# Fitting a minibinder to the helices and strands of a flavin oxidoreductase

An exposed protein strand poses a particular chemical problem. Its backbone offers hydrogen bonds that water already satisfies, so a binder has to replace them with good geometry while also accommodating the greasy and charged side chains nearby. Here the target is an NADH:flavin oxidoreductase/NADH oxidase family protein from Mycobacteriales, possibly a single domain of it, and the binder has 66 residues.

Target sequence: MRTRVRDVIAVTAKISMDDGIRGGIGVSESLRTAQLLDADGTLDALELTQGSSVVRQMFLFRGDVPVDDFAAVMPQPRKTGVLLLGKKILGEFPYHDLYMLESARQFVPLMKNTKLILLGGITDFDHMSTGMAEGFDFVAMGRALLREPNLVEAIRSDRSKQTYCTHCNRCMYTVYGRTHCVLDPTSAFGAVDSARVASGEVIAGVDELAASVGGSACRD

Starting binder: MPPATEDELRELVAAVRRAVEEYGPNRRVEVRRLRVDVFVTPEDEFVEFVLRSGGPIRVLLRRKRS

The predicted pose of the binder on its target:
């Protein structure tokens, strides 16, 4: 008899810790949700995010505001509106390393059974080490892996490796085609297919020799 | 908008359980404005990322689909 199907499948979920808007989801609600999910025992792991691709995108993808790329996917008259007011529409949330950790660390003492995945501003060995030291079970990367699919192997080979991702966010509006980093001259558009974009990815693995990119980081 | 009530949060958790029990990858469950995206992955694609007490970094990856 088993209460979970860990030897056949893995069940993970993502929740927003904080929508980043007035009247939206806040950390007190998400903390209680996580506690109840943990007690329920349905999930193997929980990935902690913030904002979403629908609600306050730039809070999820802290970094530059990609006004021109945003405008390029809009029909008129919205295109003109975005060109004029894009930063105000999207909001400005500057990038910093580990930018979800402050909110996410509050979840660690609540989880008795369900594993936690830290996301946001994790791009090098020191960030991964910090996540492990804080008690997270996994770390996840999004944009850094779009920029450099082999980043994990590069870090394994050289613990001082730094990401090439500039957090420019121009990748945000490639999700309508093949999600990719527009700044990577070696990007193989065929290496990211539609099914992978829809499903997202969780980054884990010691000894993992290859890395895949989670398209859901751009869809949420 | 007022915060979600305890009953609404329990309703959300119950909906997540139903979504998992009914199958299917990439399910979004929403009660009120609370969203949970659920993923079901073959376990051979689920790699634990554990770095404790100086252990190696592990990265959890989803296998590419062809």

All structures and binding effects here are computed, and would need experiments to confirm them. Each mutant is made from, and compared with, the best design so far, called the reference. Substitutions always refer to the binder.

## The helix and the paired strand

The interface after V13P/D37P is predicted to be far less stable, and no reliable bound structure emerges. In the binder's helix, Val13 rests against target Leu36, Leu37 and Asp40, while Asp37 in its second strand makes a backbone hydrogen bond with target Lys14. Proline lacks an amide hydrogen and distorts both helices and strands, so either substitution could be responsible.

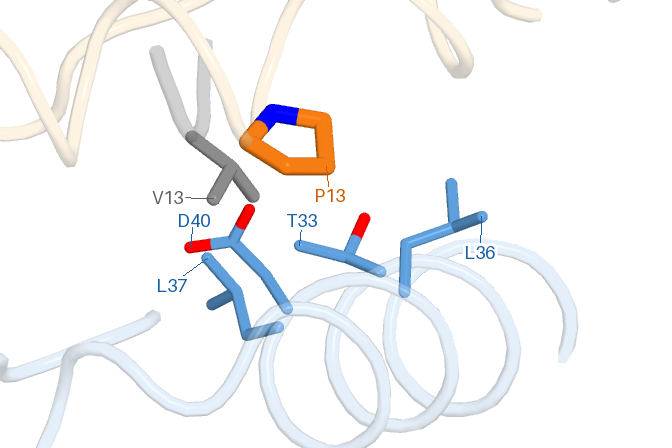
V13P near target Thr33, Leu36, Leu37 and Asp40, with the old side chain gray, the new one orange and target residues blue. Each close-up shows one of several predicted models, with close polar atoms joined by dashes; the description keeps to bonds found in a majority of the models.

The binder bearing V13Y/R28Y/E48I/L51Y is expected to stick far worse than the reference, and its placement is uncertain. Only Val13 had a steady target contact. Tyrosine may be too bulky for that spot, though the other substitutions could also disturb the binder's own sheet.

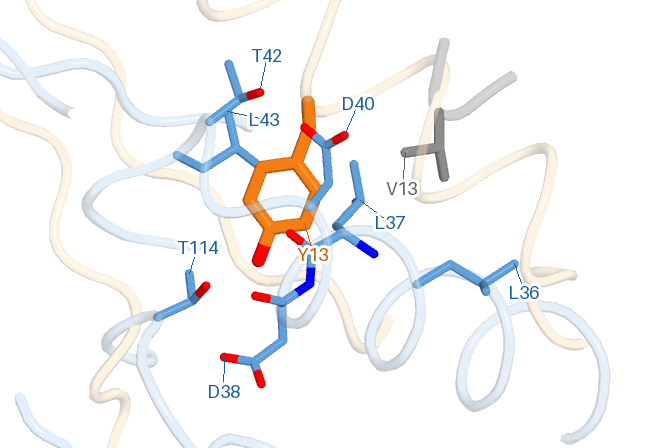
V13Y, laid onto the reference pose, near target Leu36, Leu37 and Asp40.

Binding-wise, E6D/L9Y/V40L/F49L is predicted to be greatly improved, and it becomes the reference. In the helix, Asp6 keeps the salt bridge to target Arg32, and Tyr9 extends its predecessor's contact with Arg32 to Leu36. In the sheet, Leu40 still meets target Ile9, while position 49 trades target Ala204 for Val152 and Arg156.

The binder also resettles, bringing its Leu51 against target Phe125 and easing its Arg10 away from the like-charged target Arg32. Better nonpolar fit is a plausible explanation, but no single substitution can claim the credit.

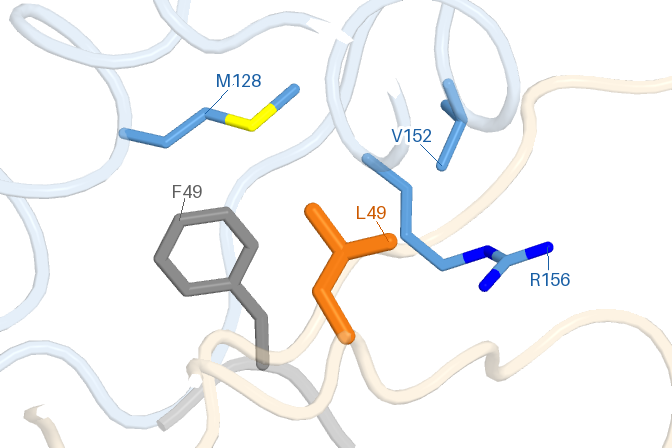
F49L, with the old binder laid onto the new pose, near target Met128, Val152 and Arg156.

## The loops and the edges of the site

Judged against the reference, D6N/K64P confers much weaker predicted binding, with no dependable model of the complex. Asparagine removes the charge that paired binder Asp6 with target Arg32. Binder Lys64 had no steady contact, though proline could constrain its loop.

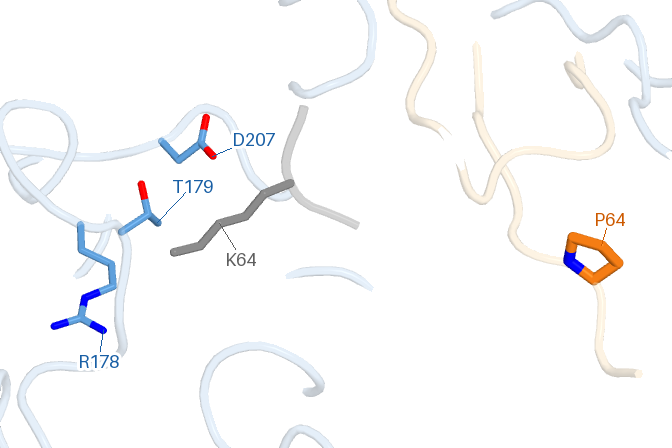
K64P, laid onto the reference pose, near target Arg178, Thr179 and Asp207.

D37E/E43R seems to help binding in the model, and both substitutions are carried forward. Binder Glu37 preserves the backbone bond to target Lys14. In the loop after that strand, Arg43 keeps its backbone pairing with target Val8 and adds hydrogen bonds to the backbones of Arg6 and Ile9, plus a salt bridge to Asp44. A long, positive side chain appears to suit these carbonyls and the nearby acid, although it is not tested alone.

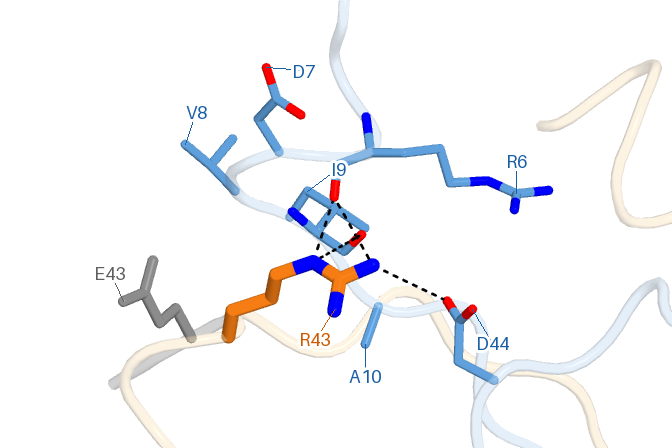
E43R among target Arg6, Val8, Ile9, Ala10 and Asp44.

When V50Q/R62L is introduced, predicted binding holds steady, and the reference stays. Binder position 50 loses only a glancing contact with target Arg156. Loop position 62 gives up its salt bridge to target Glu47, but the leucine settles against Ala140 and Met141 and bonds to the latter's backbone. These changes may roughly cancel.

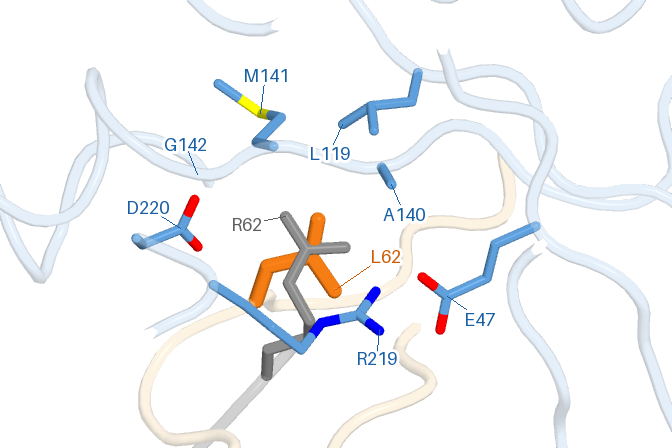
R62L near target Glu47, Ala140 and Met141.

## The sheet and its nonpolar contacts

The modelled interface after V36T/E37Y/L49Y/L61Y is far less stable. Binder Tyr37 retains the backbone bond to target Lys14, but Thr36 loses target Leu37 while keeping Ile15. Tyrosines at binder positions 49 and 61 both lose target Val152, and the binder shifts. Larger or more polar side chains may fit poorly where valine and leucine sat.

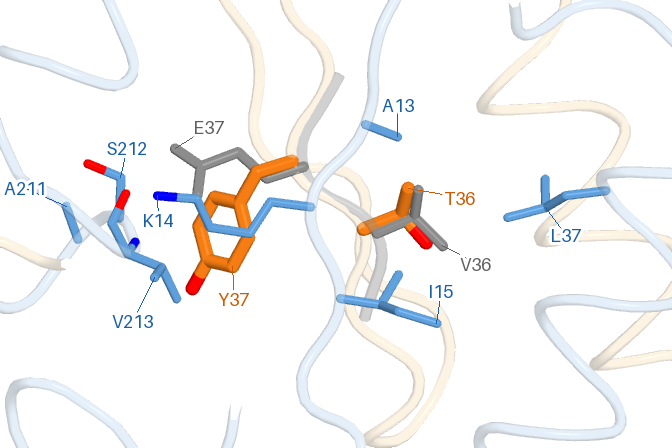
E37Y and V36T near target Lys14, Ile15 and Leu37.

The binder bearing V16I/I57M is predicted to stick far worse, with no well-defined bound arrangement. Val16 in the helix had touched target Leu37, and Ile57 in the fourth strand had nestled against target Phe125, Met128 and Met132. Both replacements remain hydrophobic, which suggests that shape matters at one or both sites.

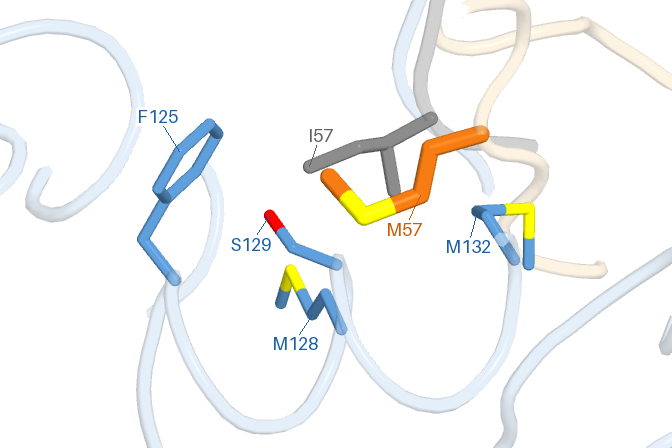
I57M near target Phe125, Met128, Ser129 and Met132.

In computed binding, L40W/K64I is essentially unchanged, so it is not kept. Binder Trp40 reaches target Val11 as well as Ile9, while Ile64 stays clear of the target. There seems to be room for a large ring at position 40, with no evident reward.

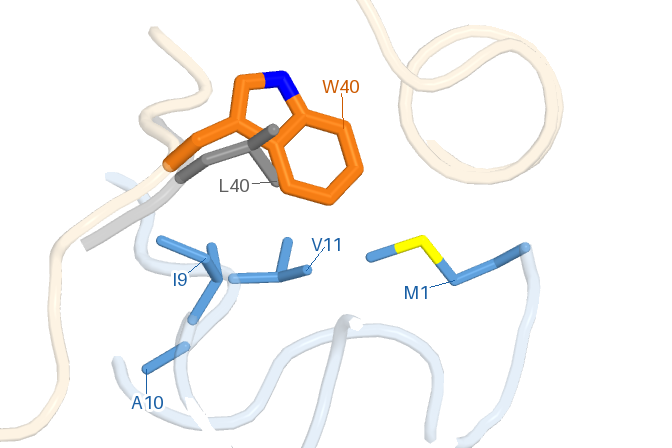
L40W beside target Ile9, Ala10 and Val11.

Judged against the reference, D6N/F46A sharply diminishes predicted binding. Binder Asn6 exchanges the salt bridge to target Arg32 for contacts with Thr33 and Leu36. Shrinking Phe46, in the third strand, forfeits target Ile117 and Phe138 and leaves a contact with Ala10. The binder moves, and its Arg43 loses hydrogen bonds to target Arg6 and Val8. Both mutants containing D6N fare badly, hinting that the charge matters, but each has a second substitution.

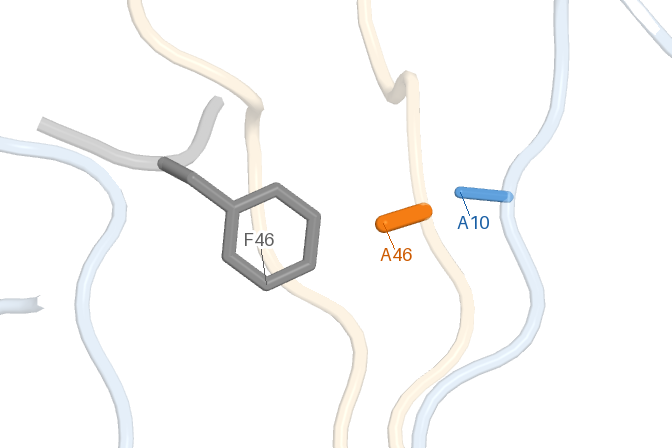
F46A, with the old binder laid onto the new pose, near target Ala10.

## The rim of the interface

A4P/P56R looks helpful for predicted binding and becomes the reference. Binder Pro4, ahead of the helix, now grazes target Glu29, and Arg56 only brushes target Met132, as proline did. Elsewhere, binder Leu34 gains contact with target Ile25. These small changes do not clearly explain the improvement.

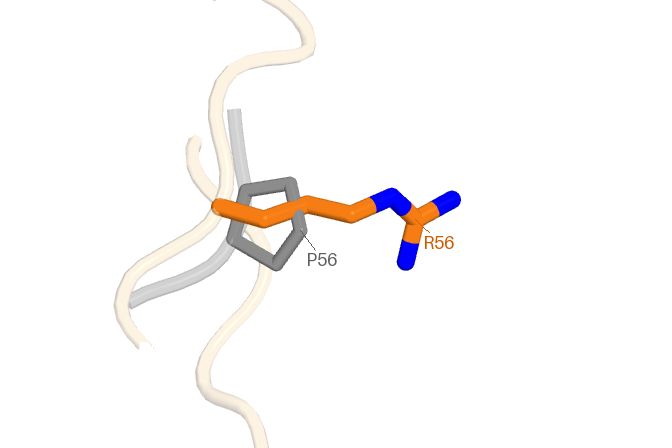
P56R, with no target residue close enough to be drawn.

When P4Q/R33N is introduced, predicted binding declines steeply. Binder Gln4 loses the faint contact with target Glu29. Loop residue Asn33 still touches target Ile25 but lacks arginine's hydrogen bond to the backbone of Gly23, perhaps because it is too short. The binder also repositions, separating its Val36 from target Leu37.

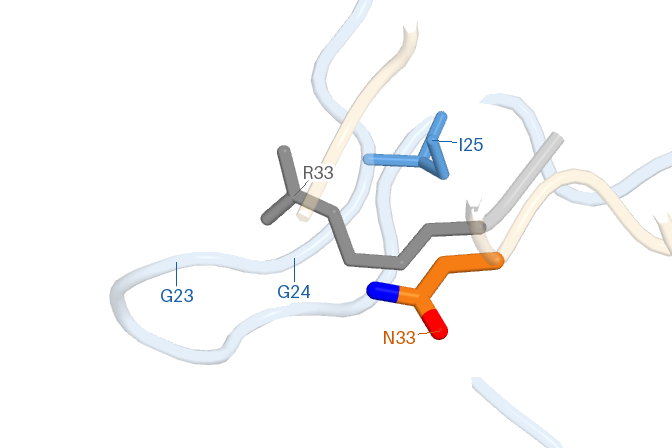
R33N beside target Gly23, Gly24 and Ile25.

The interface after R62Q/R65S is modelled as about as stable as before, and the reference is retained. Binder Gln62 replaces the salt bridge to target Glu47 with a hydrogen bond and touches Ala140. The substitutions also remove positive charges from near target Lys14 and Arg219, which may offset the lost bridge.

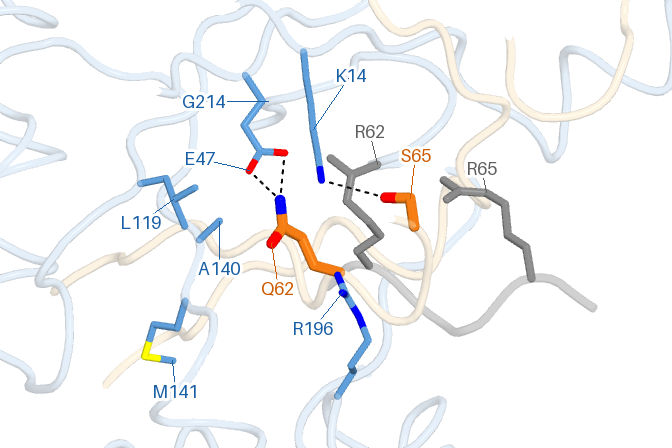
R62Q and R65S, with target Lys14, Glu47 and Ala140 among the residues drawn.

## The strands and their neighbors

The binder bearing E37Y/V38I is expected to stick far worse, and the model cannot place it reliably. Binder Glu37 had paired with target Lys14, and Val38 had lightly touched target Val11, Thr12 and Ala13. Tyr37 kept that backbone bond in an earlier mutant, also a poor one, so it need not break the pairing itself. Crowding by either residue is possible.

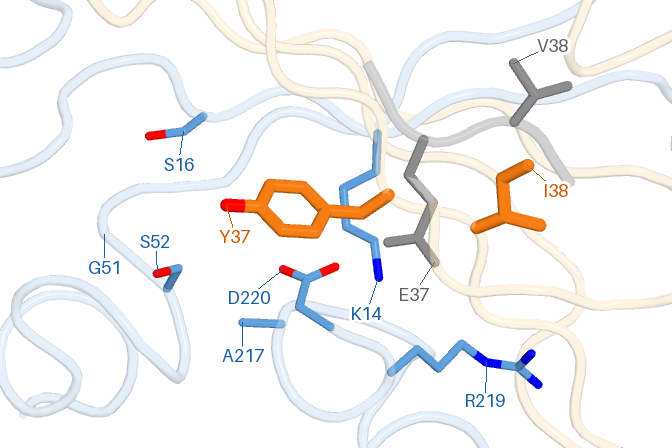
E37Y and V38I, laid onto the reference pose, with target Lys14, Ser16 and Arg219 among the residues drawn.

Predicted binding for R28E/L34Y/L51F/I57M is severely impaired, without a convincing docked structure. Binder Arg28 had no steady contact, but Leu34 lay against target Ile25, and Leu51 and Ile57 shared target Phe125. Reshaping these aliphatic contacts may spoil the fit. I57M recurs in a poor mutant, again with other substitutions.

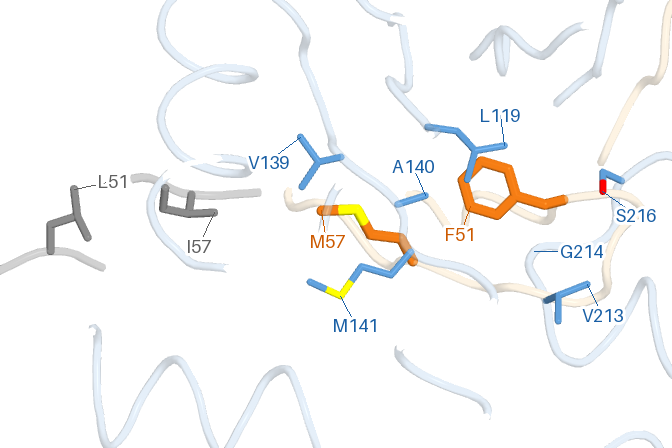
I57M and L51F, laid onto the reference pose, with target Leu119, Val139 and Met141 among the residues drawn.

Compared with the reference, R17F/V38P confers far weaker computed binding and leaves the bound geometry unresolved. Phenylalanine cannot reproduce the salt bridge and hydrogen bond between binder Arg17 and target Asp40. Proline at 38 may also deform the paired strand.

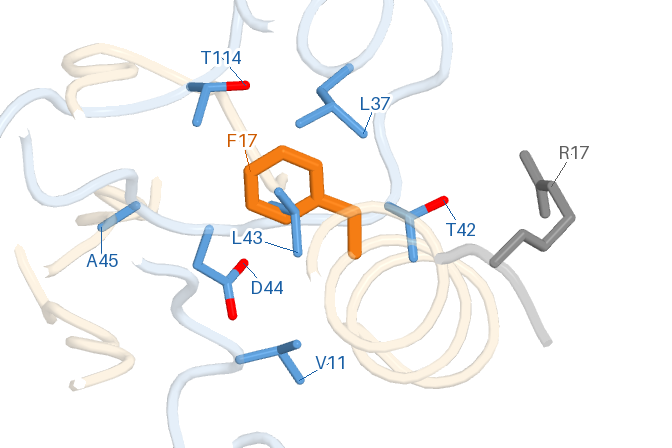
R17F, laid onto the reference pose, near target Leu37, Thr42 and Asp44.

F46L/R58M seems to hurt predicted binding, though less drastically. Binder Leu46 loses target Phe138 and only skims Ala10. In the fourth strand, Arg58 had contacted target Met132, Asp137 and Phe138 and hydrogen-bonded to the backbones of Asp137 and Val139, whereas methionine merely grazes Met141. The binder shifts, and either loss could contribute.

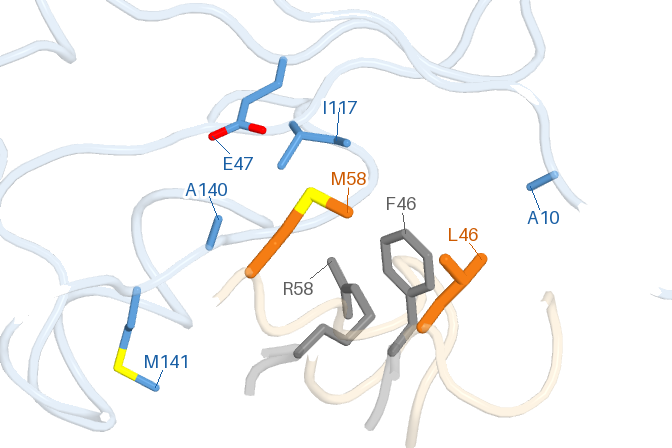
R58M and F46L, with the old binder laid onto the new pose, near target Ala10, Ile117 and Met141.

## What this target wants

The best design carries A4P/E6D/L9Y/D37E/V40L/E43R/F49L/P56R. It has a confidently modelled interface and is predicted to bind far better than the starting binder.

Final binder: MPPPTDDEYRELVAAVRRAVEEYGPNRRVEVRRLRVEVFLTPRDEFVELVLRSGGRIRVLLRRKRS

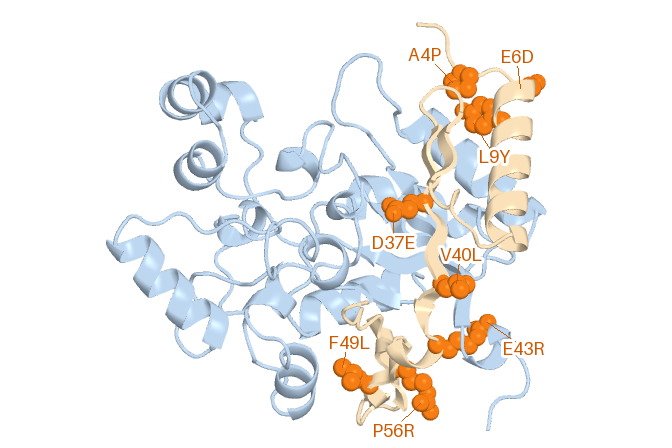
The final complex, with the target pale blue, the binder pale orange and side chains that differ from the start as orange spheres.

Because substitutions come in groups, preferences at single positions are inferences. The predictions favor a binder strand and adjoining loop whose positions 37, 39, 41 and 43 pair with the backbone of target Lys14, Thr12, Ala10 and Val8. Along the binder's helix, they favor an acid at 6 for target Arg32, tyrosine at 9, compact valines at 13 and 16 against target Leu36 and Leu37, and arginine at 17 for target Asp40.

Arginines at binder positions 33, 43 and 58 suit exposed target carbonyls, with Arg43 also reaching Asp44. The favored nonpolar contacts are binder Leu34 on target Ile25, Val36 on Ile15 and Leu37, Phe46 on Phe138, Leu49 and Leu61 on Val152, and Leu51 and Ile57 on Phe125. Binder positions 40 and 62 appear more forgiving.

The predictions argue against prolines within the helix or paired strand, aromatic rings in place of those snug valines and leucines, a smaller side chain at 46, and removing the charges that meet target Arg32 and Asp40.